# A minibinder against a Pseudomonas metal-binding protein

Target, a metal-binding protein from Pseudomonas: MTAFVQPLNDKEMTRLDGFLLKYGNDEAILTLSELDGFLVALASSPVLLTPNEWLPEVTGGRAPRFKKPAEAEAFSALLMRYMNNVAGELSEACDAFEPLFLEDESEPDPQVVVEEWCFGYLRGVQVARWPALPPVQVRHLEAIALHGLDENIEKIEALQPQEHAASVEAVVIGLRALYRFFDSQRG

Starting binder: GRRPGESARELREELRERRDDDDDDDEEAQELRLQRYLFLEWLKFFPPEQSKRLQKRFIEEVLLRDDDDDVETRRRVFERVHDEIVEELR

A model of the two together, with the target as the first chain:
Amino acid sequence: MTAFVQPLNDKEMTRLDGFLLKYGNDEAILTLSELDGFLVALASSPVLLTPNEWLPEVTGGRAPRFKKPAEAEAFSALLMRYMNNVAGELSEACDAFEPLFLEDESEPDPQVVVEEWCFGYLRGVQVARWPALPPVQVRHLEAIALHGLDENIEKIEALQPQEHAASVEAVVIGLRALYRFFDSQRG
Amino acid sequence: GRRPGESARELREELRERRDDDDDDDEEAQELRLQRYLFLEWLKFFPPEQSKRLQKRFIEEVLLRDDDDDVETRRRVFERVHDEIVEELR
């Protein structure tokens, strides 16, 4: 049972997002949306990973070259608070959990951008080495993988707006169903 | 931040094209520093009655120990204390 954790405020979220981008590399988690997806998958996992087991995926296998020790401390504190907020929200109210999707405001109607979140989620599935899933749970994971894999880009681009909206709803339904599935298995 | 409309995959491709040839002689030391801070932050989220003594132990034996030790020695100390603490939390 984890201690009570206050959510990051807007400035803290902006700072964490800035660290990810500033000190990332081509294999790192580069955005807060991707981090959110990654951590949801870790929090859903039946296996508890220590931070040292998942940190290399966040950093892309290379240590960030922080300018000052204080930045490494701030990054570590913000990252762990964010992870605890995600885990806490899922455990308290999985059905109300809202993934941190982004919006593309360059269009007349803002469009939800889910690809980064879904990609991050799949990285978490891999790092946590999720076990084989029953067919229903596989379909939930496939709904997330639709958006999280580059091989599906043309398929996504072909979706009509209503079909895209339905596929986004399936991601949210899927993440909650997968969390509930693993949670039900923890005797 | 991220620019509107830009995916993480597009950003990743840009970073790959600009990959640095950084000197890695201190990379292990920087990774170890981050691992130590992150582990301490992780311990803070356990109930105090479970973790307060373990946090103090980690600070004293790992973080405050001797900065003059080489990276390999510091890593072995971290891993030993880390594993003992994790076992106790189980």

All structures and binding effects described here are predicted by computation, not measured.

## Helix 1 and the loop before it

Problem: How does A8→H, in the binder's helix 1, compare with the starting design, the initial baseline?

Solution: It scores about the same. Histidine keeps alanine's contact with target E116, reaches target F119 and hydrogen-bonds to target E34. Elsewhere, binder D26 loses its salt bridge to target R65. The added contacts bring no net gain, and A8 stays.

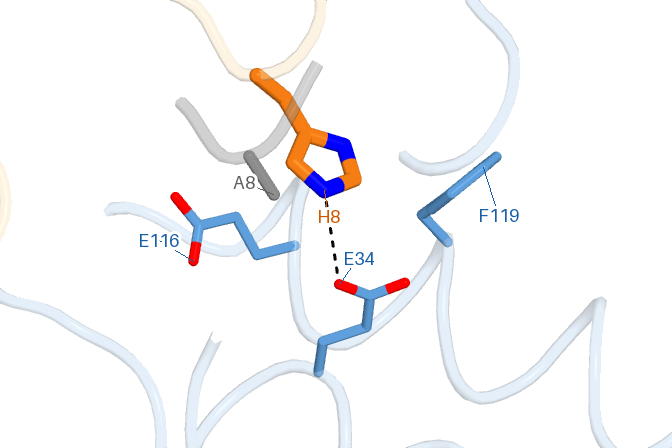
A8→H beside target E34, E116 and F119, with the old side chain gray, the new one orange and target residues blue. Throughout, dashed lines are the polar contacts of just the one model drawn; the description keeps to bonds found in a majority of the models.

Problem: What does S7→T do in the binder's adjoining loop?

Solution: Computed binding holds steady. Serine only grazes target E116, and the branched threonine finds no lasting partner, so this position seems to contribute little. Binder R2 also loses its salt bridge to target E116. The baseline stands.

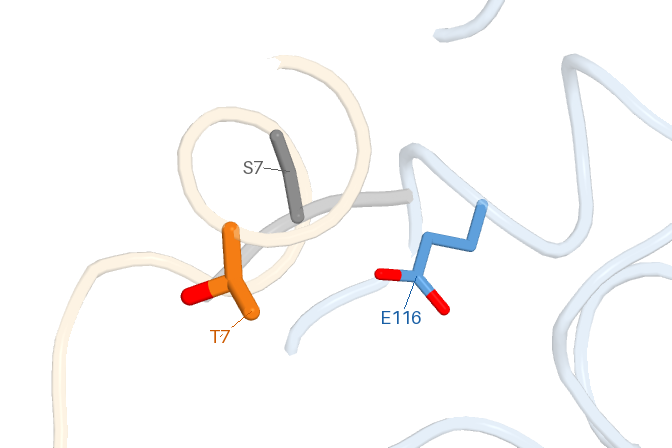
S7→T with target E116.

## Helices 1 and 2

Problem: Q30→E puts a negative charge on binder helix 2. How does the mutant fare?

Solution: It scores below the baseline and is dropped. Glutamine brushes the target loop from A63 to F66, whereas glutamate brushes only A63. Salt bridges from binder R2 to target E116 and binder D26 to target R65 disappear. An acid might be expected to pair with that nearby R65, but no such pair forms.

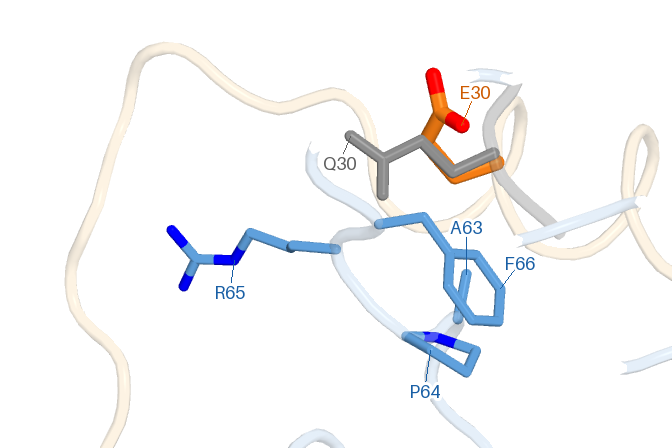
Q30→E beside target A63, P64, R65 and F66.

Problem: What follows from A8→N, a small amide in binder helix 1?

Solution: The mutant is level with the baseline, so alanine remains. Asparagine still rests against target E116 and, like histidine, hydrogen-bonds to target E34. Binder R2 loses its bridge to target E116 and binder R12 leaves target F119, which may offset the new bond.

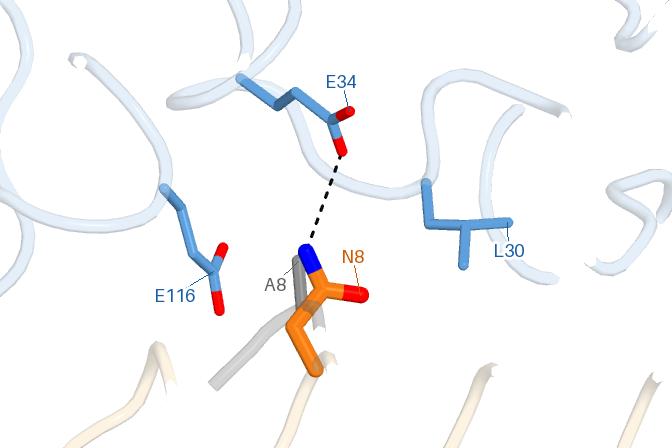
A8→N among target L30, E34 and E116.

Problem: W42→Y exchanges aromatic side chains on binder helix 2. What happens?

Solution: Computed binding goes up, and this mutant becomes the baseline. Both rings lie against target P51 and M80, nonpolar partners suited to an aromatic face, while binder R2 loses its bridge to target E116. The smaller tyrosine may fit more comfortably, but the contacts do not explain the gain.

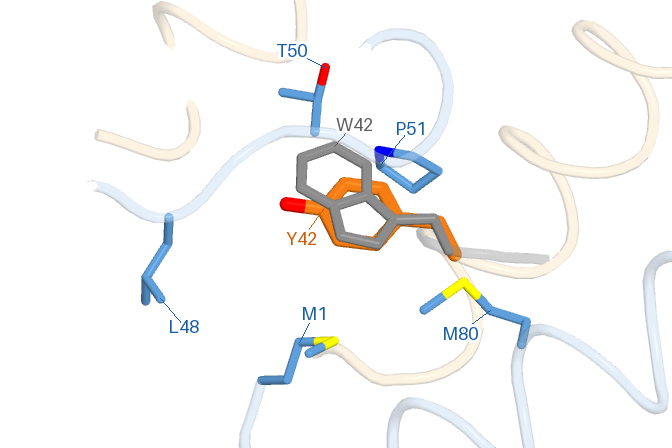
W42→Y with target M1, L48, T50, P51 and M80.

Problem: With Y42 in the binder, how does Q30→Y on the same helix perform?

Solution: It is inferior by the score, and Q30 stays. Tyrosine replaces glutamine's light touch along the target loop with packing against target R65. Binder E27 gains a hydrogen bond to the backbone of target A63 but loses its salt bridge to target R62. That exchange may be unfavorable, although the cause is uncertain.

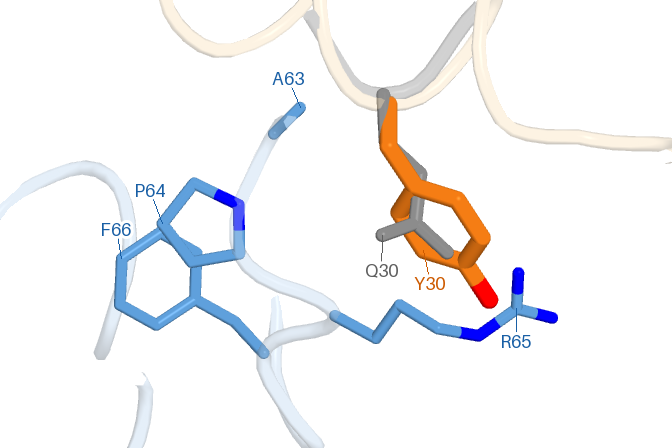
Q30→Y near target A63, P64, R65 and F66.

## The N-terminal loop and helix 1

Problem: What comes of S7→Q, a longer polar side chain in the binder's loop?

Solution: The score hardly moves, and serine is retained. Despite its reach, glutamine makes no stable contact where serine skimmed target E116. Binder L11 and R12 slip from target L21 and F119, respectively, at no evident cost.

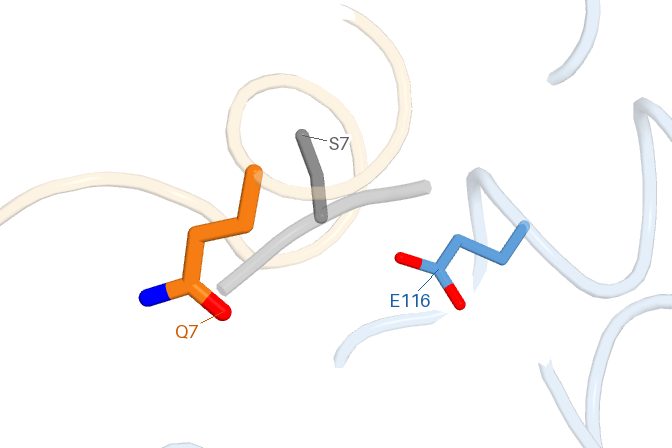
S7→Q with target E116.

Problem: R2→L removes a charge near the binder's N-terminus. What is the effect?

Solution: Predicted binding is essentially unchanged. In this baseline, arginine forms a salt bridge with target D17, while leucine has no steady partner. Since the arginine's pairing varies between models, it is probably a loose attachment. The mutation is not kept.

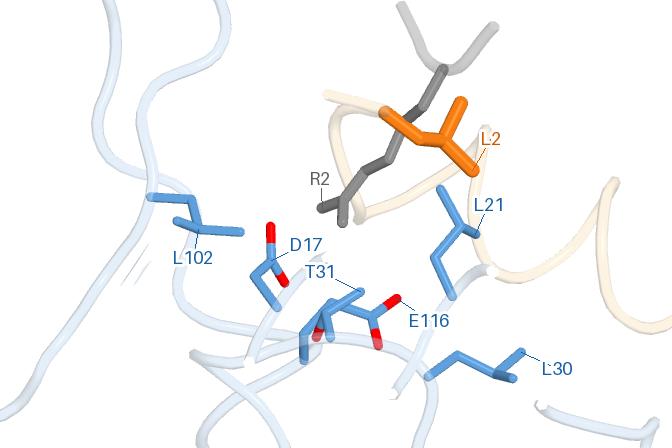
R2→L with target D17, L21, L30, T31, L102 and E116.

Problem: How does L11→H, on binder helix 1, compare?

Solution: The two designs score alike, and L11 remains. The more polar histidine lies against target L21 and L30 just as leucine does, suggesting that this contact does not strictly require an aliphatic side chain.

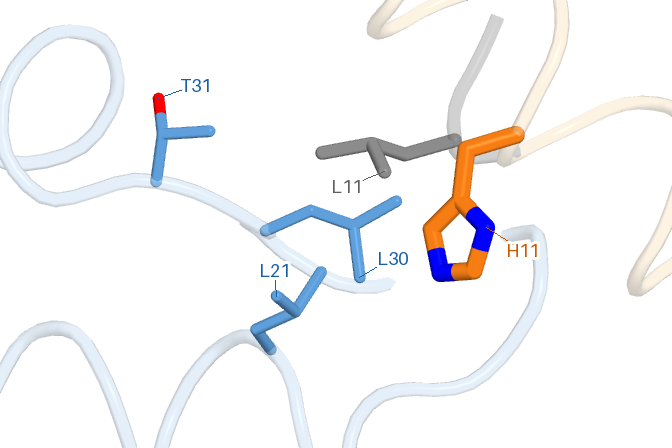
L11→H beside target L21, L30 and T31.

Problem: R12→D reverses a charge on binder helix 1. Where does the mutant rank?

Solution: About even with the baseline, which stays. Arginine touches target D26, L30 and F119, bonds to the backbone of target A28 and pairs with target E34. Aspartate keeps none of this, and the binder shifts position. Removing a positive charge near target R123 may compensate, or helix 1 may matter less than its contacts suggest.

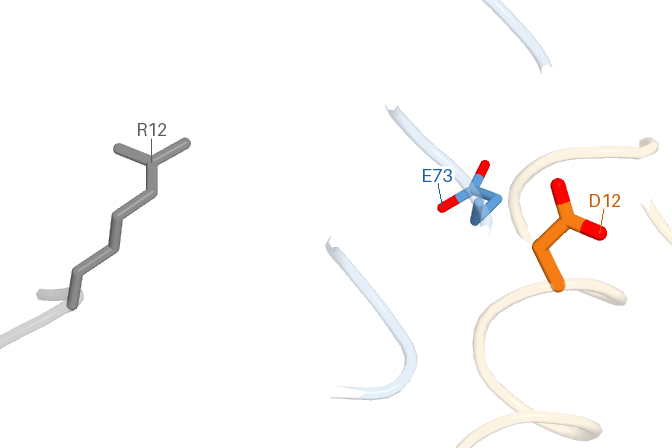
R12→D with target E73, the old binder laid onto the new pose.

## Along helix 2

Problem: What does F45→Q, a polar substitution on binder helix 2, do?

Solution: Computed binding goes down sharply, and F45 is retained. Phenylalanine nestles among target V5, M80, R81 and N84, of which glutamine holds only N84. Binder L38 also loses contact with target L79. This patch probably favors a broad nonpolar ring, which a flexible amide cannot imitate.

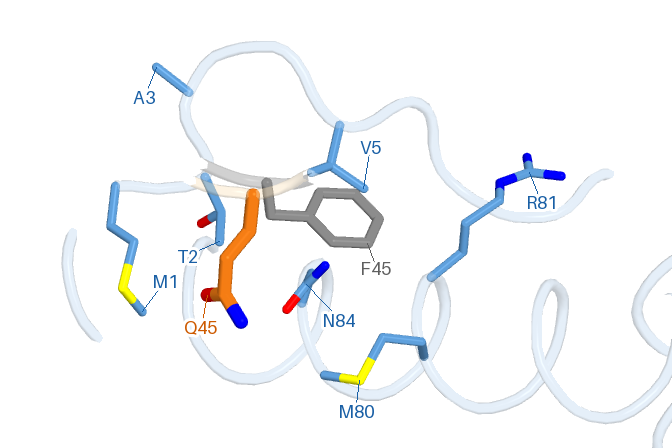
F45→Q amid target residues including V5, M80, R81 and N84.

Problem: What does E31→W, an aromatic substitution on the same binder helix, do?

Solution: The mutant scores far above the baseline and replaces it. Glutamate scarcely reaches target P56 and A63, whereas tryptophan spreads across target L55, P56, T59, R62, A63 and P64. Binder E27 gains a hydrogen bond to the backbone of target A63, and binder R33 meets target P69. The large indole probably helps by covering a partly nonpolar surface that glutamate left exposed.

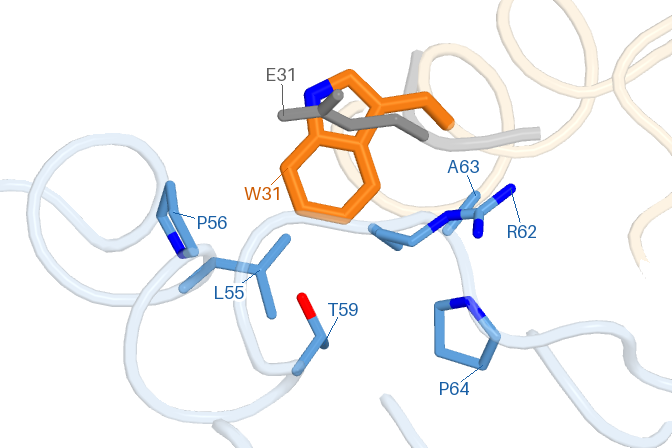
E31→W with target L55, P56, T59, R62, A63 and P64.

## Helices 1 and 2 and their connecting loop

Problem: The baseline now carries E31→W + W42→Y. How does R19→Y, in the binder's connecting loop, fare?

Solution: It makes no appreciable difference to the score and is set aside. Arginine pairs with target D26 but also sits near the like-charged target R62, and tyrosine engages neither. Losing an attraction and a repulsion together may balance out.

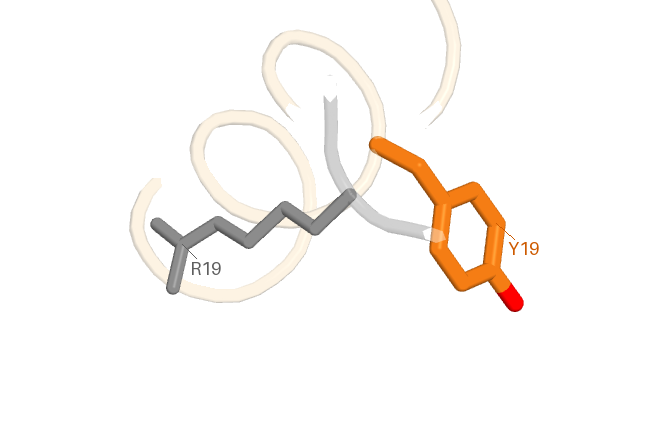
R19→Y, with the old binder laid onto the new pose and no target residue close enough to draw.

Problem: F45→A leaves a methyl group at this position on binder helix 2. What results?

Solution: This mutant is inferior by the score and is discarded. Alanine's backbone hydrogen-bonds to that of target A3, but the ring's packing against target V5, M80, R81 and N84 is gone. As with glutamine, lost nonpolar contact is the likely cause.

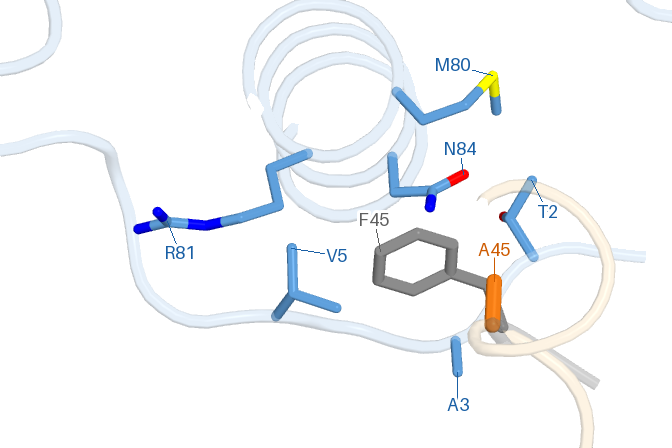
F45→A with target T2, A3, V5, M80, R81 and N84.

Problem: How does A8→L, a larger nonpolar residue on binder helix 1, score?

Solution: On a par with the baseline, so A8 stays. Alanine touches target E116 and bonds to it through the binder backbone, while leucine has no settled contact. The binder shifts, and its R9, L11 and R12 lose interactions with target D150, L30 and D26, respectively. Again, helix 1 appears to carry little weight.

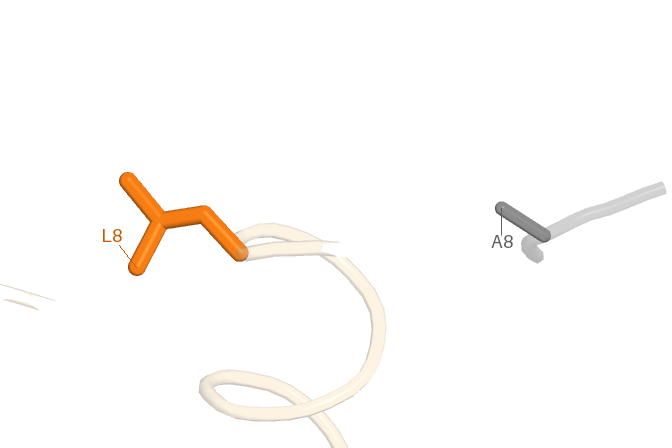
A8→L, with the old binder overlaid on the new pose and no target residue near enough to show.

Problem: Q30→R puts a positive charge on binder helix 2. What is the outcome?

Solution: Computed binding stays about level, and glutamine is kept. Where glutamine only skims the target loop, arginine hydrogen-bonds to the backbone of target A63 and P64 and leans on target R65. Repulsion between the two arginines may cancel the benefit.

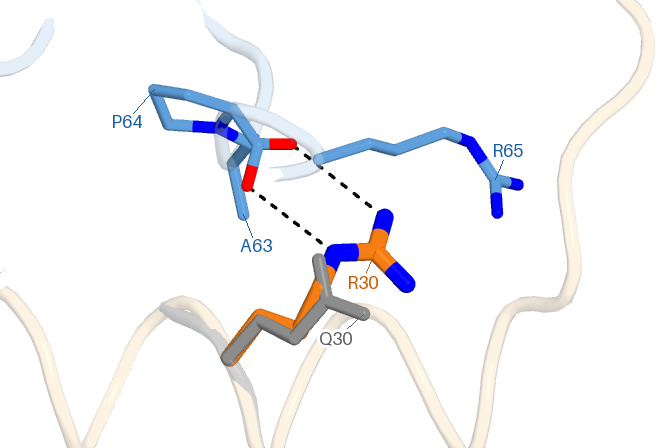
Q30→R beside target A63, P64 and R65.

## Helix 4 and the loop after helix 1

Problem: F78→Y adds a hydroxyl on binder helix 4. How does it compare?

Solution: It roughly ties with the baseline and is not adopted. Phenylalanine hardly meets target N52, whereas tyrosine presses against it and forms a hydrogen bond. Binder Q35 and H82 also gain interactions with that asparagine. However, the binder shifts and helix 1 loses contacts, and the rearrangement yields no net advantage.

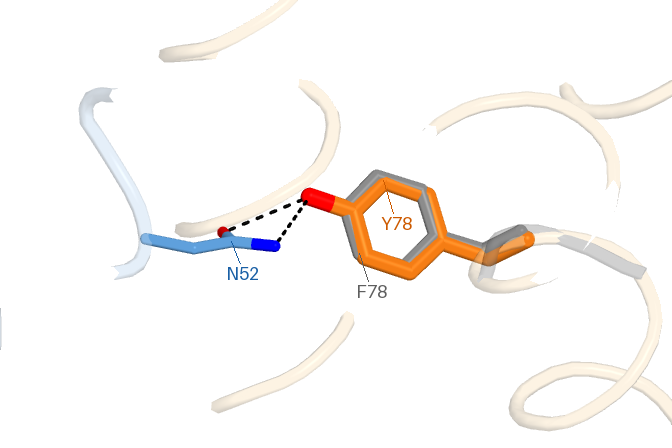
F78→Y with target N52.

Problem: What does R19→K, which preserves the charge in the binder's loop, change?

Solution: The score is much the same, and R19 remains. Lysine makes no persistent contact, giving up both the salt bridge to target D26 and the closeness to target R62. Together with the tyrosine mutant, this suggests the bridge is dispensable.

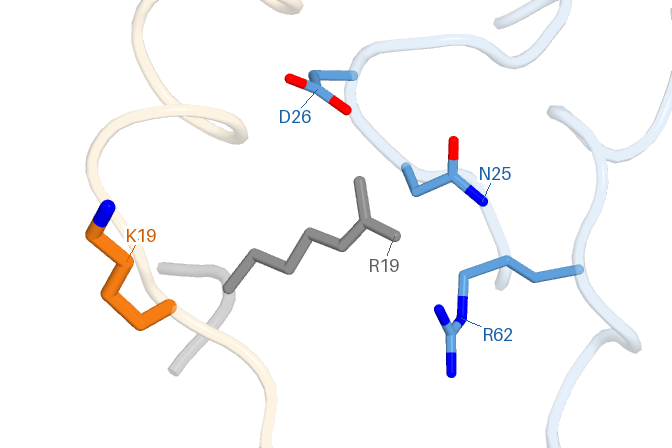
R19→K near target N25, D26 and R62.

## The whole interface

The best design carries E31→W + W42→Y and scores far above the starting binder.

Its sequence: GRRPGESARELREELRERRDDDDDDDEEAQWLRLQRYLFLEYLKFFPPEQSKRLQKRFIEEVLLRDDDDDVETRRRVFERVHDEIVEELR

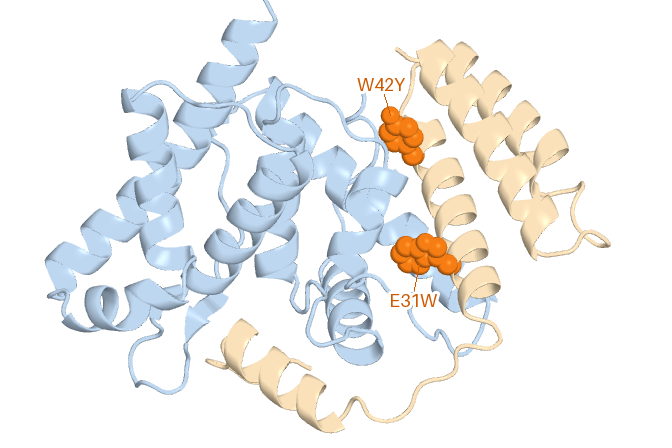
The final complex, with the target pale blue, the binder pale orange and the changed side chains, W31 and Y42, as orange spheres.

The predictions favor a binder anchored by the nonpolar face of helix 2. Binder position 31 does far better with tryptophan than glutamate, covering the target surface around L55, P56 and P64. Position 45 favors phenylalanine against target V5, M80, R81 and N84, and position 42 prefers tyrosine to tryptophan beside target P51 and M80. Binder L34, Y37, L38 and E41 fill out this face in the models, although no mutant tests them.

The predictions argue against replacing binder F45 with a small or polar residue, and against glutamate or tyrosine at binder position 30, where glutamine and arginine fare alike. Extra hydrogen bonds from binder positions 8 and 78 bring no gain, and salt bridges from positions 2, 12 and 19 can each be lost without evident penalty. Predicted binding to this target benefits most from well-fitted aromatic side chains at binder positions 31, 42 and 45.